Substitutions in an antibody Fv against a transposase helix-turn-helix protein

The target was the transposase putative helix-turn-helix domain-containing protein from Actinomycetes: MLTGRRFQVEFTDEQAGYAEQVGAACRAVWNTGLEQRREYRRRGAWMSYGPQAHELAEAKAEQAWLKDVPGHCLQQTLMDLAKACREHGTFAVR

The starting Fv, with heavy (HC) and light (LC) chains each numbered sequentially: VH: QVQLVQSGAEVKKPGASVKVSCKASGYTFTLYSHHWVRQAPGQGLEWMGRINLIYDYIKYAPRLQDRVTMTRDTSTSTVYMELSSLRSEDTAVYYCARSLLGSISYWGQGTTVTVSS VL: DVVMTQSPLSLPVTLGQPASISCKSSQSLVDSKGHNLLNWFQQRPGQSPRRLIYEGSKRDSGVPDRFSGSGSGTDFTLKISRVEAEDVGVYYCMQYNQRPFTFGQGTRLEIK

This is the structural model for those sequences.
Amino acid sequence: MLTGRRFQVEFTDEQAGYAEQVGAACRAVWNTGLEQRREYRRRGAWMSYGPQAHELAEAKAEQAWLKDVPGHCLQQTLMDLAKACREHGTFAVR
Amino acid sequence: QVQLVQSGAEVKKPGASVKVSCKASGYTFTLYSHHWVRQAPGQGLEWMGRINLIYDYIKYAPRLQDRVTMTRDTSTSTVYMELSSLRSEDTAVYYCARSLLGSISYWGQGTTVTVSS
Amino acid sequence: DVVMTQSPLSLPVTLGQPASISCKSSQSLVDSKGHNLLNWFQQRPGQSPRRLIYEGSKRDSGVPDRFSGSGSGTDFTLKISRVEAEDVGVYYCMQYNQRPFTFGQGTRLEIK
């Protein structure tokens, strides 16, 4: 929650709203991507970055809450997820 | 096991609407997209649209976008397709199908909709 | 819309012989990461479609290895190395690179 409870970080209302939008989008991409990877692992398969990035690009073209979020931020989230799953094991990642 | 179970056959008159349901089981419903695809008698397959539950958006085929509505009920793991202003050429088997990452994999059993006067 | 053109539309085959089905798209199906976004489906008489191949060449789980997909960009091929009686049906390619998703017209495989 950003309204009035943050440390002394001073954003305009517009800047705070955008920062919250970006954060929420990255969390959704991480959580969704992790669950997709867990689903594949439960079935004995491995999900990679490429297919997840393709789906994200499609979603970004269609969803208003994703359109204005920088694509490289969302892509980096999926790359970080892929690295975490490779390094720690998919079921250990939170 | 993955299952997509559709509602029963429908007979409709021209100008009516039809709403077909597709109940999903055996997987995490909100991790997938669900599609509707129809097949007129003796014809090929026509994609009608997709509801993407992962990022929560809907895309309709342009030919049908004025007459088709897709909805979902996450509490019952059910997707719906409603086609309005029915015509005789809408007579078809209507399939729901699941996709992950764009690739359609599992299909429902199909629902026959007959539009006749 | 991306037009998907299959050939042949009718394919009579002798049991045990190979079969080959062509699918051509009006636009490239390669995504920015090099994946070919094309499925092959089999529809046996009276049944729902079943996925055989995804990403142009990857065999789905439970699909016999006599089925193979190849090709890239705009030209794709489904091959059956030795046709069996259970392979009778209609085969469809579908592109999922752009919306609306579009299917080929279908290829009806029959045993001579």

All structures and binding changes here were computed predictions, not measurements.

Step 1. Once HC Y55M/L101M was in the sequence, predicted affinity was far lower. In the starting design, HC Y55 lay against target E55, L56, A59, W65 and L66, while HC L101 met target Q36, M47, P51 and E55. The variant could not be placed reliably, so its contacts were unknown, but flexible methionine may have replaced the broad ring or the branched leucine poorly. The starting design remained the parent.

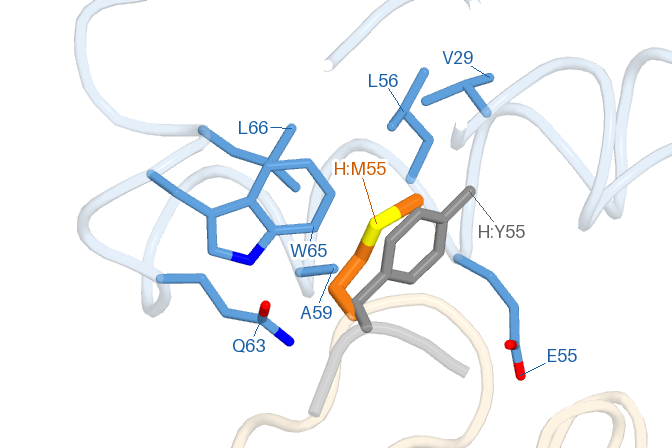
HC Y55M near target E55, L56, A59, W65 and L66, with the old side chain gray, the new one orange and target residues blue. These views use one predicted model apiece and draw its polar contacts as dashes; some don't hold up in repeat predictions, and the text doesn't count them.

Step 2. With HC Y57N/LC N97R introduced, the Fv became a weaker predicted binder. HC Y57 had covered target A59, E62 and Q63, whereas LC N97 had no consistent partner. The new binding geometry was uncertain; losing the ring was one plausible cause, though the added arginine could also have interfered. Neither substitution was kept.

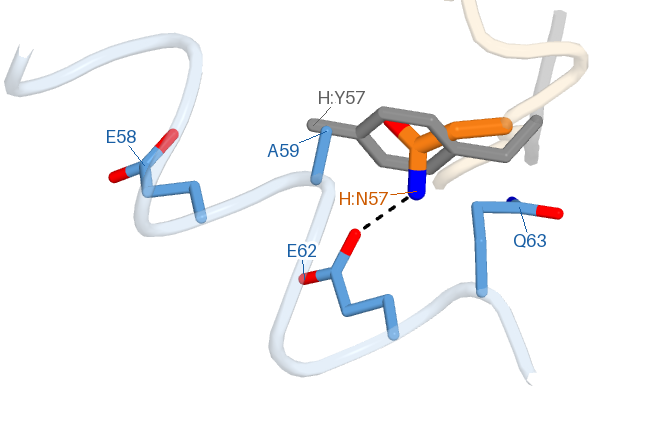
HC Y57N beside target E58, A59, E62 and Q63.

Step 3. For HC Y57F/LC D31L, the computed verdict was an improved binder. HC F57 kept a ring over target A59 and E62, exchanging Q63 for E58. LC D31 had lacked a stable contact, but leucine there reached target G50, P51 and H54, probably burying more nonpolar surface. LC H35 also gained a hydrogen bond to target S48, and LC Y54 met target Y40. This variant became the parent.

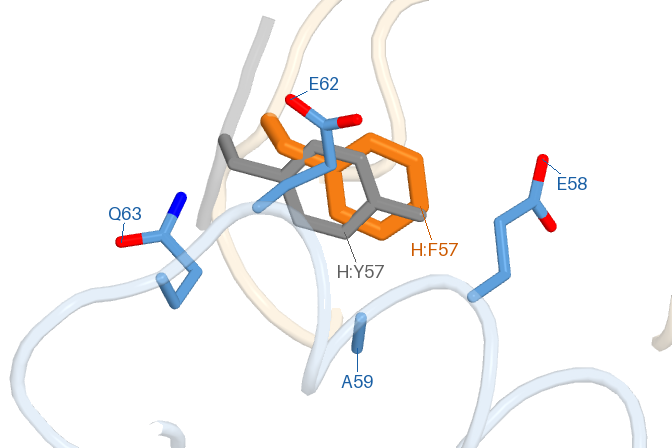
HC Y57F beside target E58, A59, E62 and Q63.

Step 4. With HC R98K/LC Y54D, modelled binding held steady. HC R98 had sat near the similarly charged target R43, while the lysine only grazed target E39. The framework substitution LC Y54D traded packing against target Y40 for a salt bridge to R43. Better electrostatics may have offset the lost packing. The parent was retained.

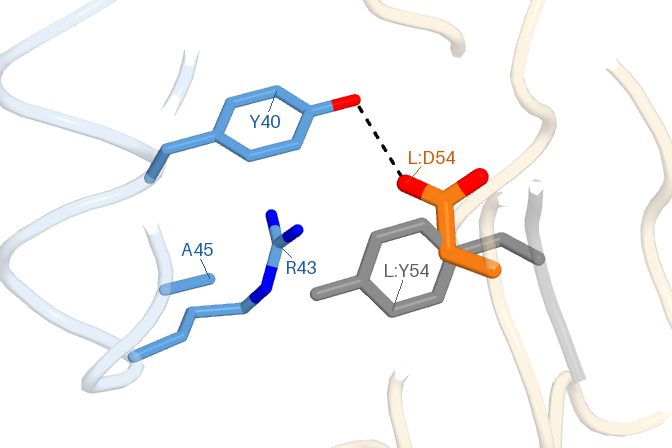
LC Y54D with target Y40, R43 and A45.

Step 5. In the HC Y32N/D56L variant, predicted recognition was poorer than in the parent. HC Y32 had rested against target E39 and hydrogen-bonded to it; the shorter asparagine did neither, and HC L100 lost target Q36. HC L56 preserved the backbone hydrogen bond to target Q63, making the missing tyrosine the likelier cause. The pair was dropped.

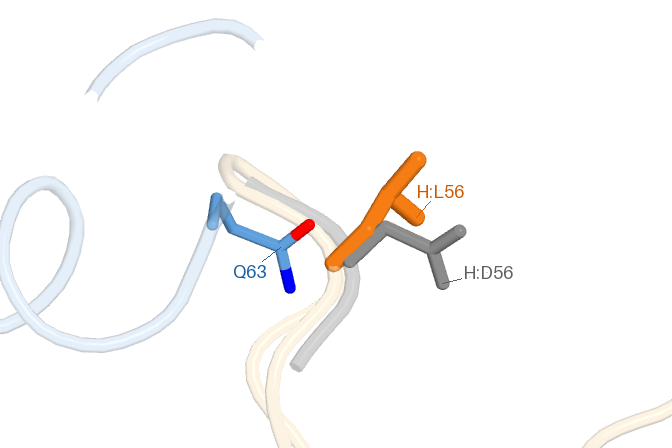
HC D56L next to target Q63.

Step 6. HC D56L/LC R99F was, by prediction, a non-event for binding. The backbone bond from HC position 56 to target Q63 again survived. LC F99 still touched target E58 but lacked the arginine's salt bridge. Meanwhile LC L37 gained target H54 and LC Y54 lost target Y40. The salt bridge seemed dispensable in this setting, and the parent stayed.

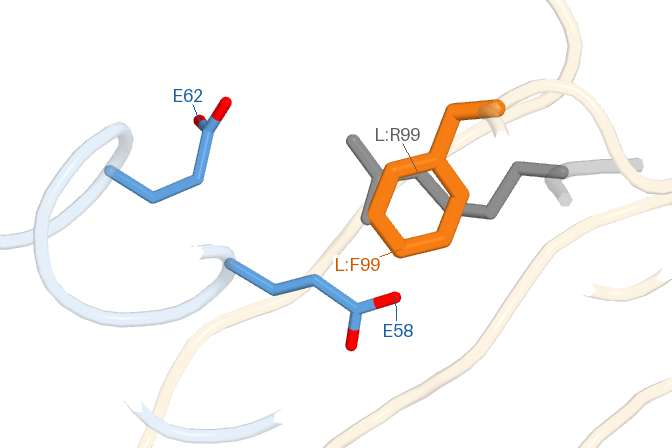
LC R99F with target E58 and E62.

Step 7. Once HC L31D/LC L31D was in place, expected affinity was lower. On HC, a leucine lying against target E35 became a negative charge beside that glutamate. On LC, the aspartate only brushed target G50 and P51 and no longer reached H54. Charge repulsion, lost nonpolar contact or both could explain the decline. Both leucines were retained.

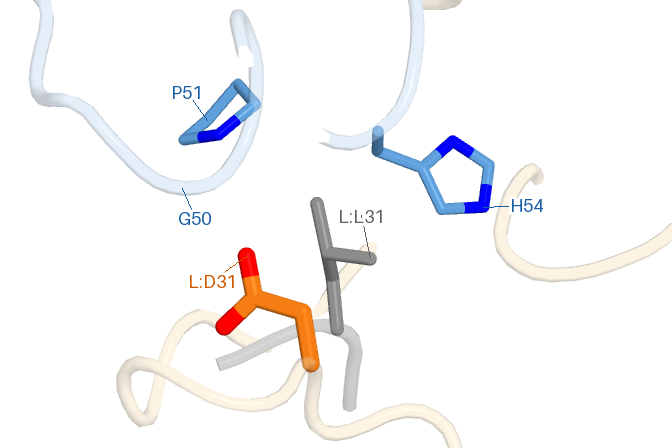
LC L31D with target G50, P51 and H54.

Step 8. Introducing HC F57K/LC Y54L made a much weaker predicted binder. HC K57 met target Q63 instead of the ring's E58, A59 and E62, while LC L54 merely skimmed target Y40 and R43. HC R50 lost its salt bridge to target E58, and HC N52 its hydrogen bond to target E55. Despite the acidic neighbourhood, the new lysine formed no salt bridge, suggesting that this site valued shape over charge. The parent stood.

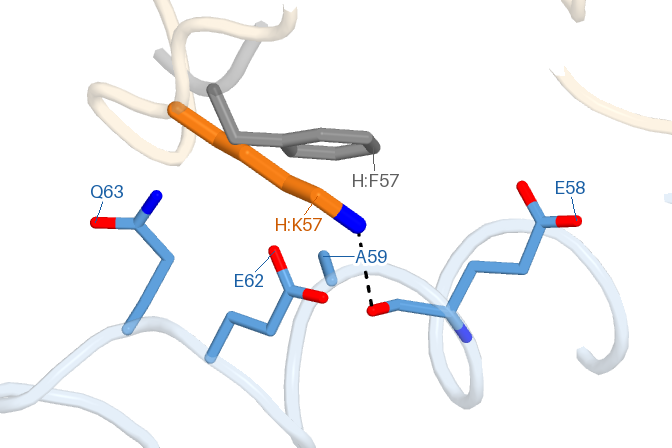
HC F57K beside target E58, A59, E62 and Q63.

Step 9. For HC Y55N/F57R, the computed verdict was a severely impaired binder. Together, the parent's rings had covered target E55, L56, E58, A59, E62, W65 and L66. No dependable arrangement emerged for the variant, but these polar replacements presumably could not supply that broad packing surface. Neither was carried forward.

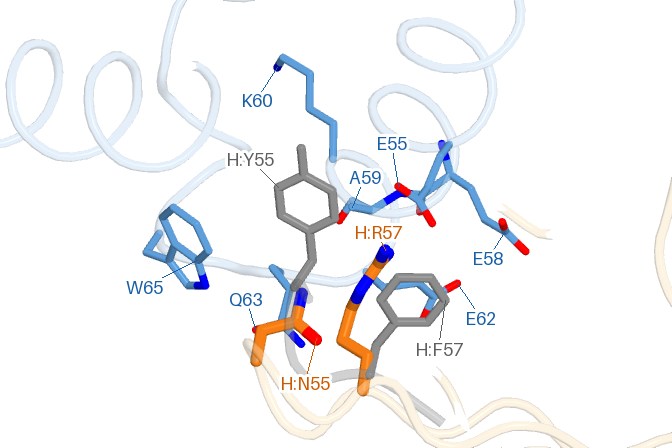
HC Y55N/F57R laid onto the parent's pose, near target E55, E58, A59, E62, Q63 and W65.

Step 10. With HC S105D/LC K33D, predicted binding improved greatly. Neither original residue had engaged the target consistently. HC D105 now formed a salt bridge with target R43, and LC D33 hydrogen-bonded to the backbone of target G50. HC Y32 also gained a bond to target R43, although HC L100 and L101 lost target Q36. The HC aspartate may have eased the crowding of positive charge around target R43, but the substitutions' contributions could not be separated. Both entered the parent.

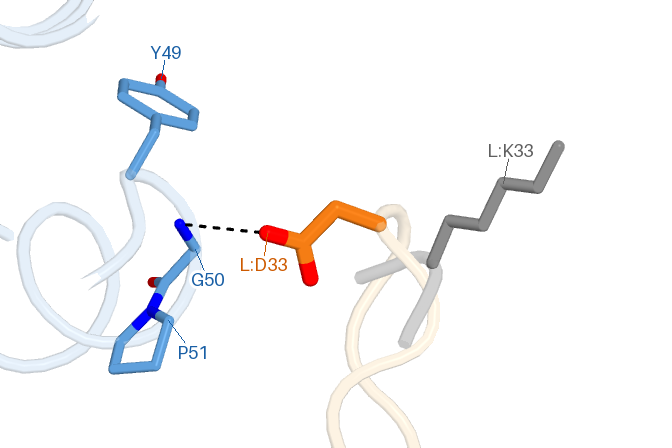
LC K33D with target Y49, G50 and P51, the old binder laid onto the new pose.

Step 11. In the HC F57I/LC L31W variant, modelled recognition fell below the parent's. HC I57 kept target A59 and E62 but exchanged E58 for Q63. LC W31 kept target G50 and H54 but lost P51, and the bond from LC H35 to target S48 disappeared. Both replacements were hydrophobic, so fit apparently mattered as well as greasiness. The parent was unchanged.

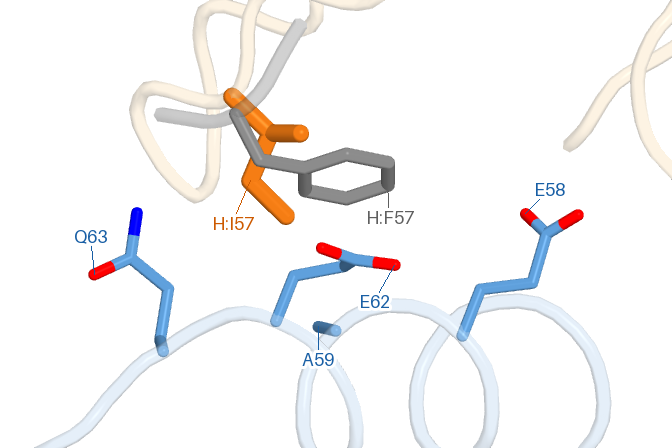
HC F57I beside target E58, A59, E62 and Q63.

Step 12. HC R98G/LC D33P amounted to a predicted loss for binding. Glycine removed the positive charge near target R43, which HC Y106 now contacted. Proline, however, gave up the aspartate's hydrogen bond to target G50, and LC H35 lost its packing against target S48 and P51. These losses, or altered loop flexibility, may have outweighed any relief from repulsion. Neither substitution was kept.

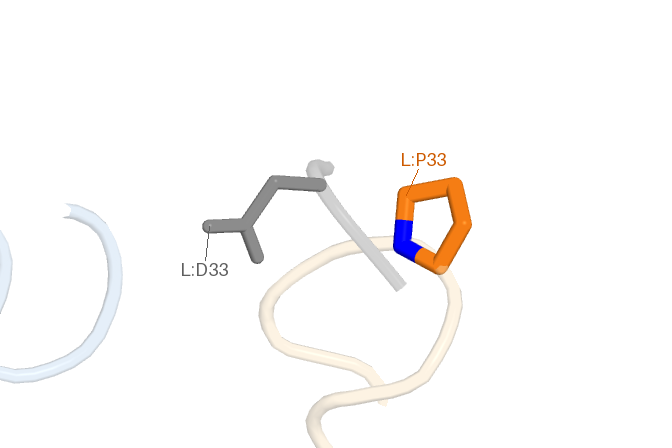
LC D33P, the old binder laid onto the new pose, with no target residue near enough to draw.

Step 13. Once HC Y32F/LC R99Y was in the sequence, predicted affinity was essentially unchanged. HC F32 lost the hydrogen bonds to target E39 and R43 but still leaned on E39. LC Y99 replaced salt bridges to target E58 and E62 with a hydrogen bond and packing at E58, while HC R50 gained a salt bridge to target E55. Read alongside step 5, this suggested that the ring of HC Y32 mattered more than its hydroxyl. The parent stayed.

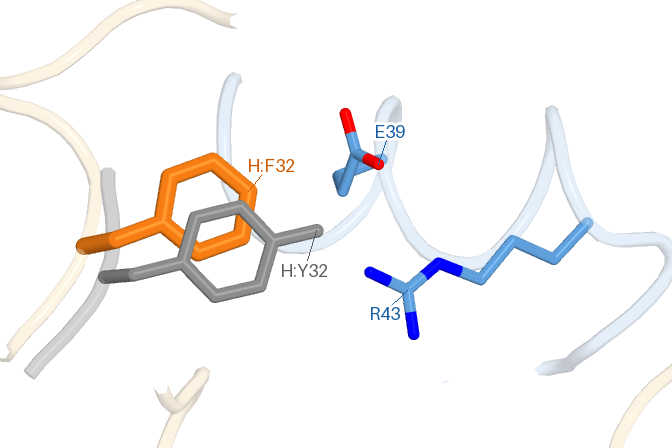
HC Y32F with target E39 and R43.

Step 14. With HC I54P/LC H35T introduced, the Fv became a tighter predicted binder. HC P54 made only glancing contact with target T32 and Q36, where isoleucine had packed. LC T35 preserved the hydrogen bond to target S48 and contact with P51. These local changes did not explain the gain. The loops may have settled more favorably, since HC L31 and L101 gained target Q36 and LC D33 bonded to target S48. This variant became the parent.

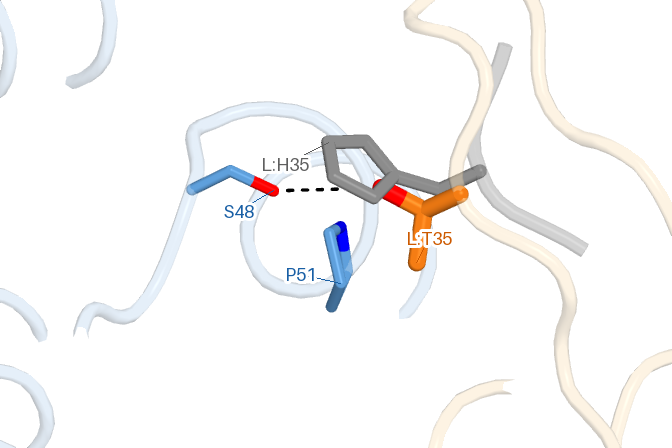
LC H35T with target S48 and P51.

Step 15. For HC N52T/Y55G, the computed verdict was a greatly impaired binder. HC T52 lost the asparagine's hydrogen bond to target E55. HC G55 kept none of the tyrosine's contacts with target T32, E55, L56, A59, Q63, W65 and L66, and neighbouring HC D56 lost its backbone bond to target Q63. Emptying the ring's site probably contributed heavily. The pair was discarded.

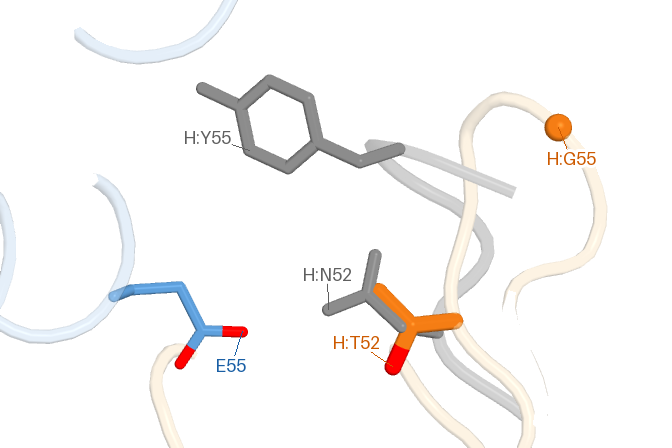
HC N52T/Y55G with target E55, the old binder laid onto the new pose.

The best design overall came from step 14 and was predicted to bind far better than the start. It carried HC I54P/Y57F/S105D and LC D31L/K33D/H35T: VH: QVQLVQSGAEVKKPGASVKVSCKASGYTFTLYSHHWVRQAPGQGLEWMGRINLPYDFIKYAPRLQDRVTMTRDTSTSTVYMELSSLRSEDTAVYYCARSLLGSIDYWGQGTTVTVSS VL: DVVMTQSPLSLPVTLGQPASISCKSSQSLVLSDGTNLLNWFQQRPGQSPRRLIYEGSKRDSGVPDRFSGSGSGTDFTLKISRVEAEDVGVYYCMQYNQRPFTFGQGTRLEIK

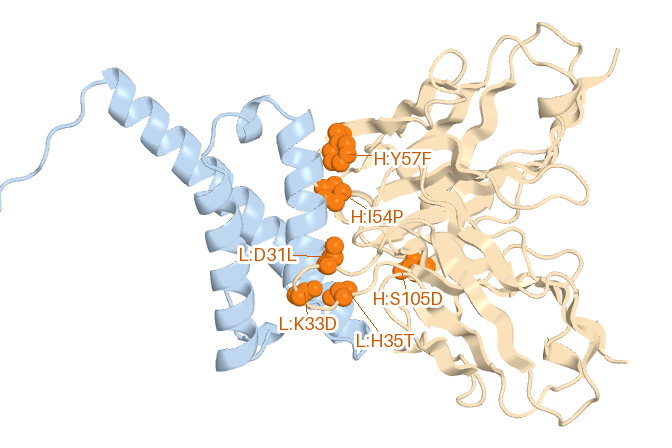
The final complex, with the target pale blue, the binder pale orange and side chains differing from the start as orange spheres.

Because substitutions came in pairs, preferences at single positions remained inferences. The predictions most clearly favored aromatic rings in CDR-H2: HC Y55 against target L56, A59, W65 and L66, and HC F57 across target E58, A59 and E62. They also favored leucine at LC 31 against target G50, P51 and H54, and a ring at HC 32 against target E39, with HC L31, L100 and L101 supplying further packing.

Around that core, the predictions favored aspartate at HC 105 facing target R43, and small polar residues, LC D33 and T35, near target S48 and G50, together with proline at HC 54. HC R50, N52 and K59 provided polar partners for target E58, E55 and E62, while HC 56 and LC 99 appeared tolerant. The changes to avoid, by these predictions, were nonaromatic residues at HC 32, 55 or 57, aspartate at position 31 of either chain, tryptophan at LC 31 and proline at LC 33.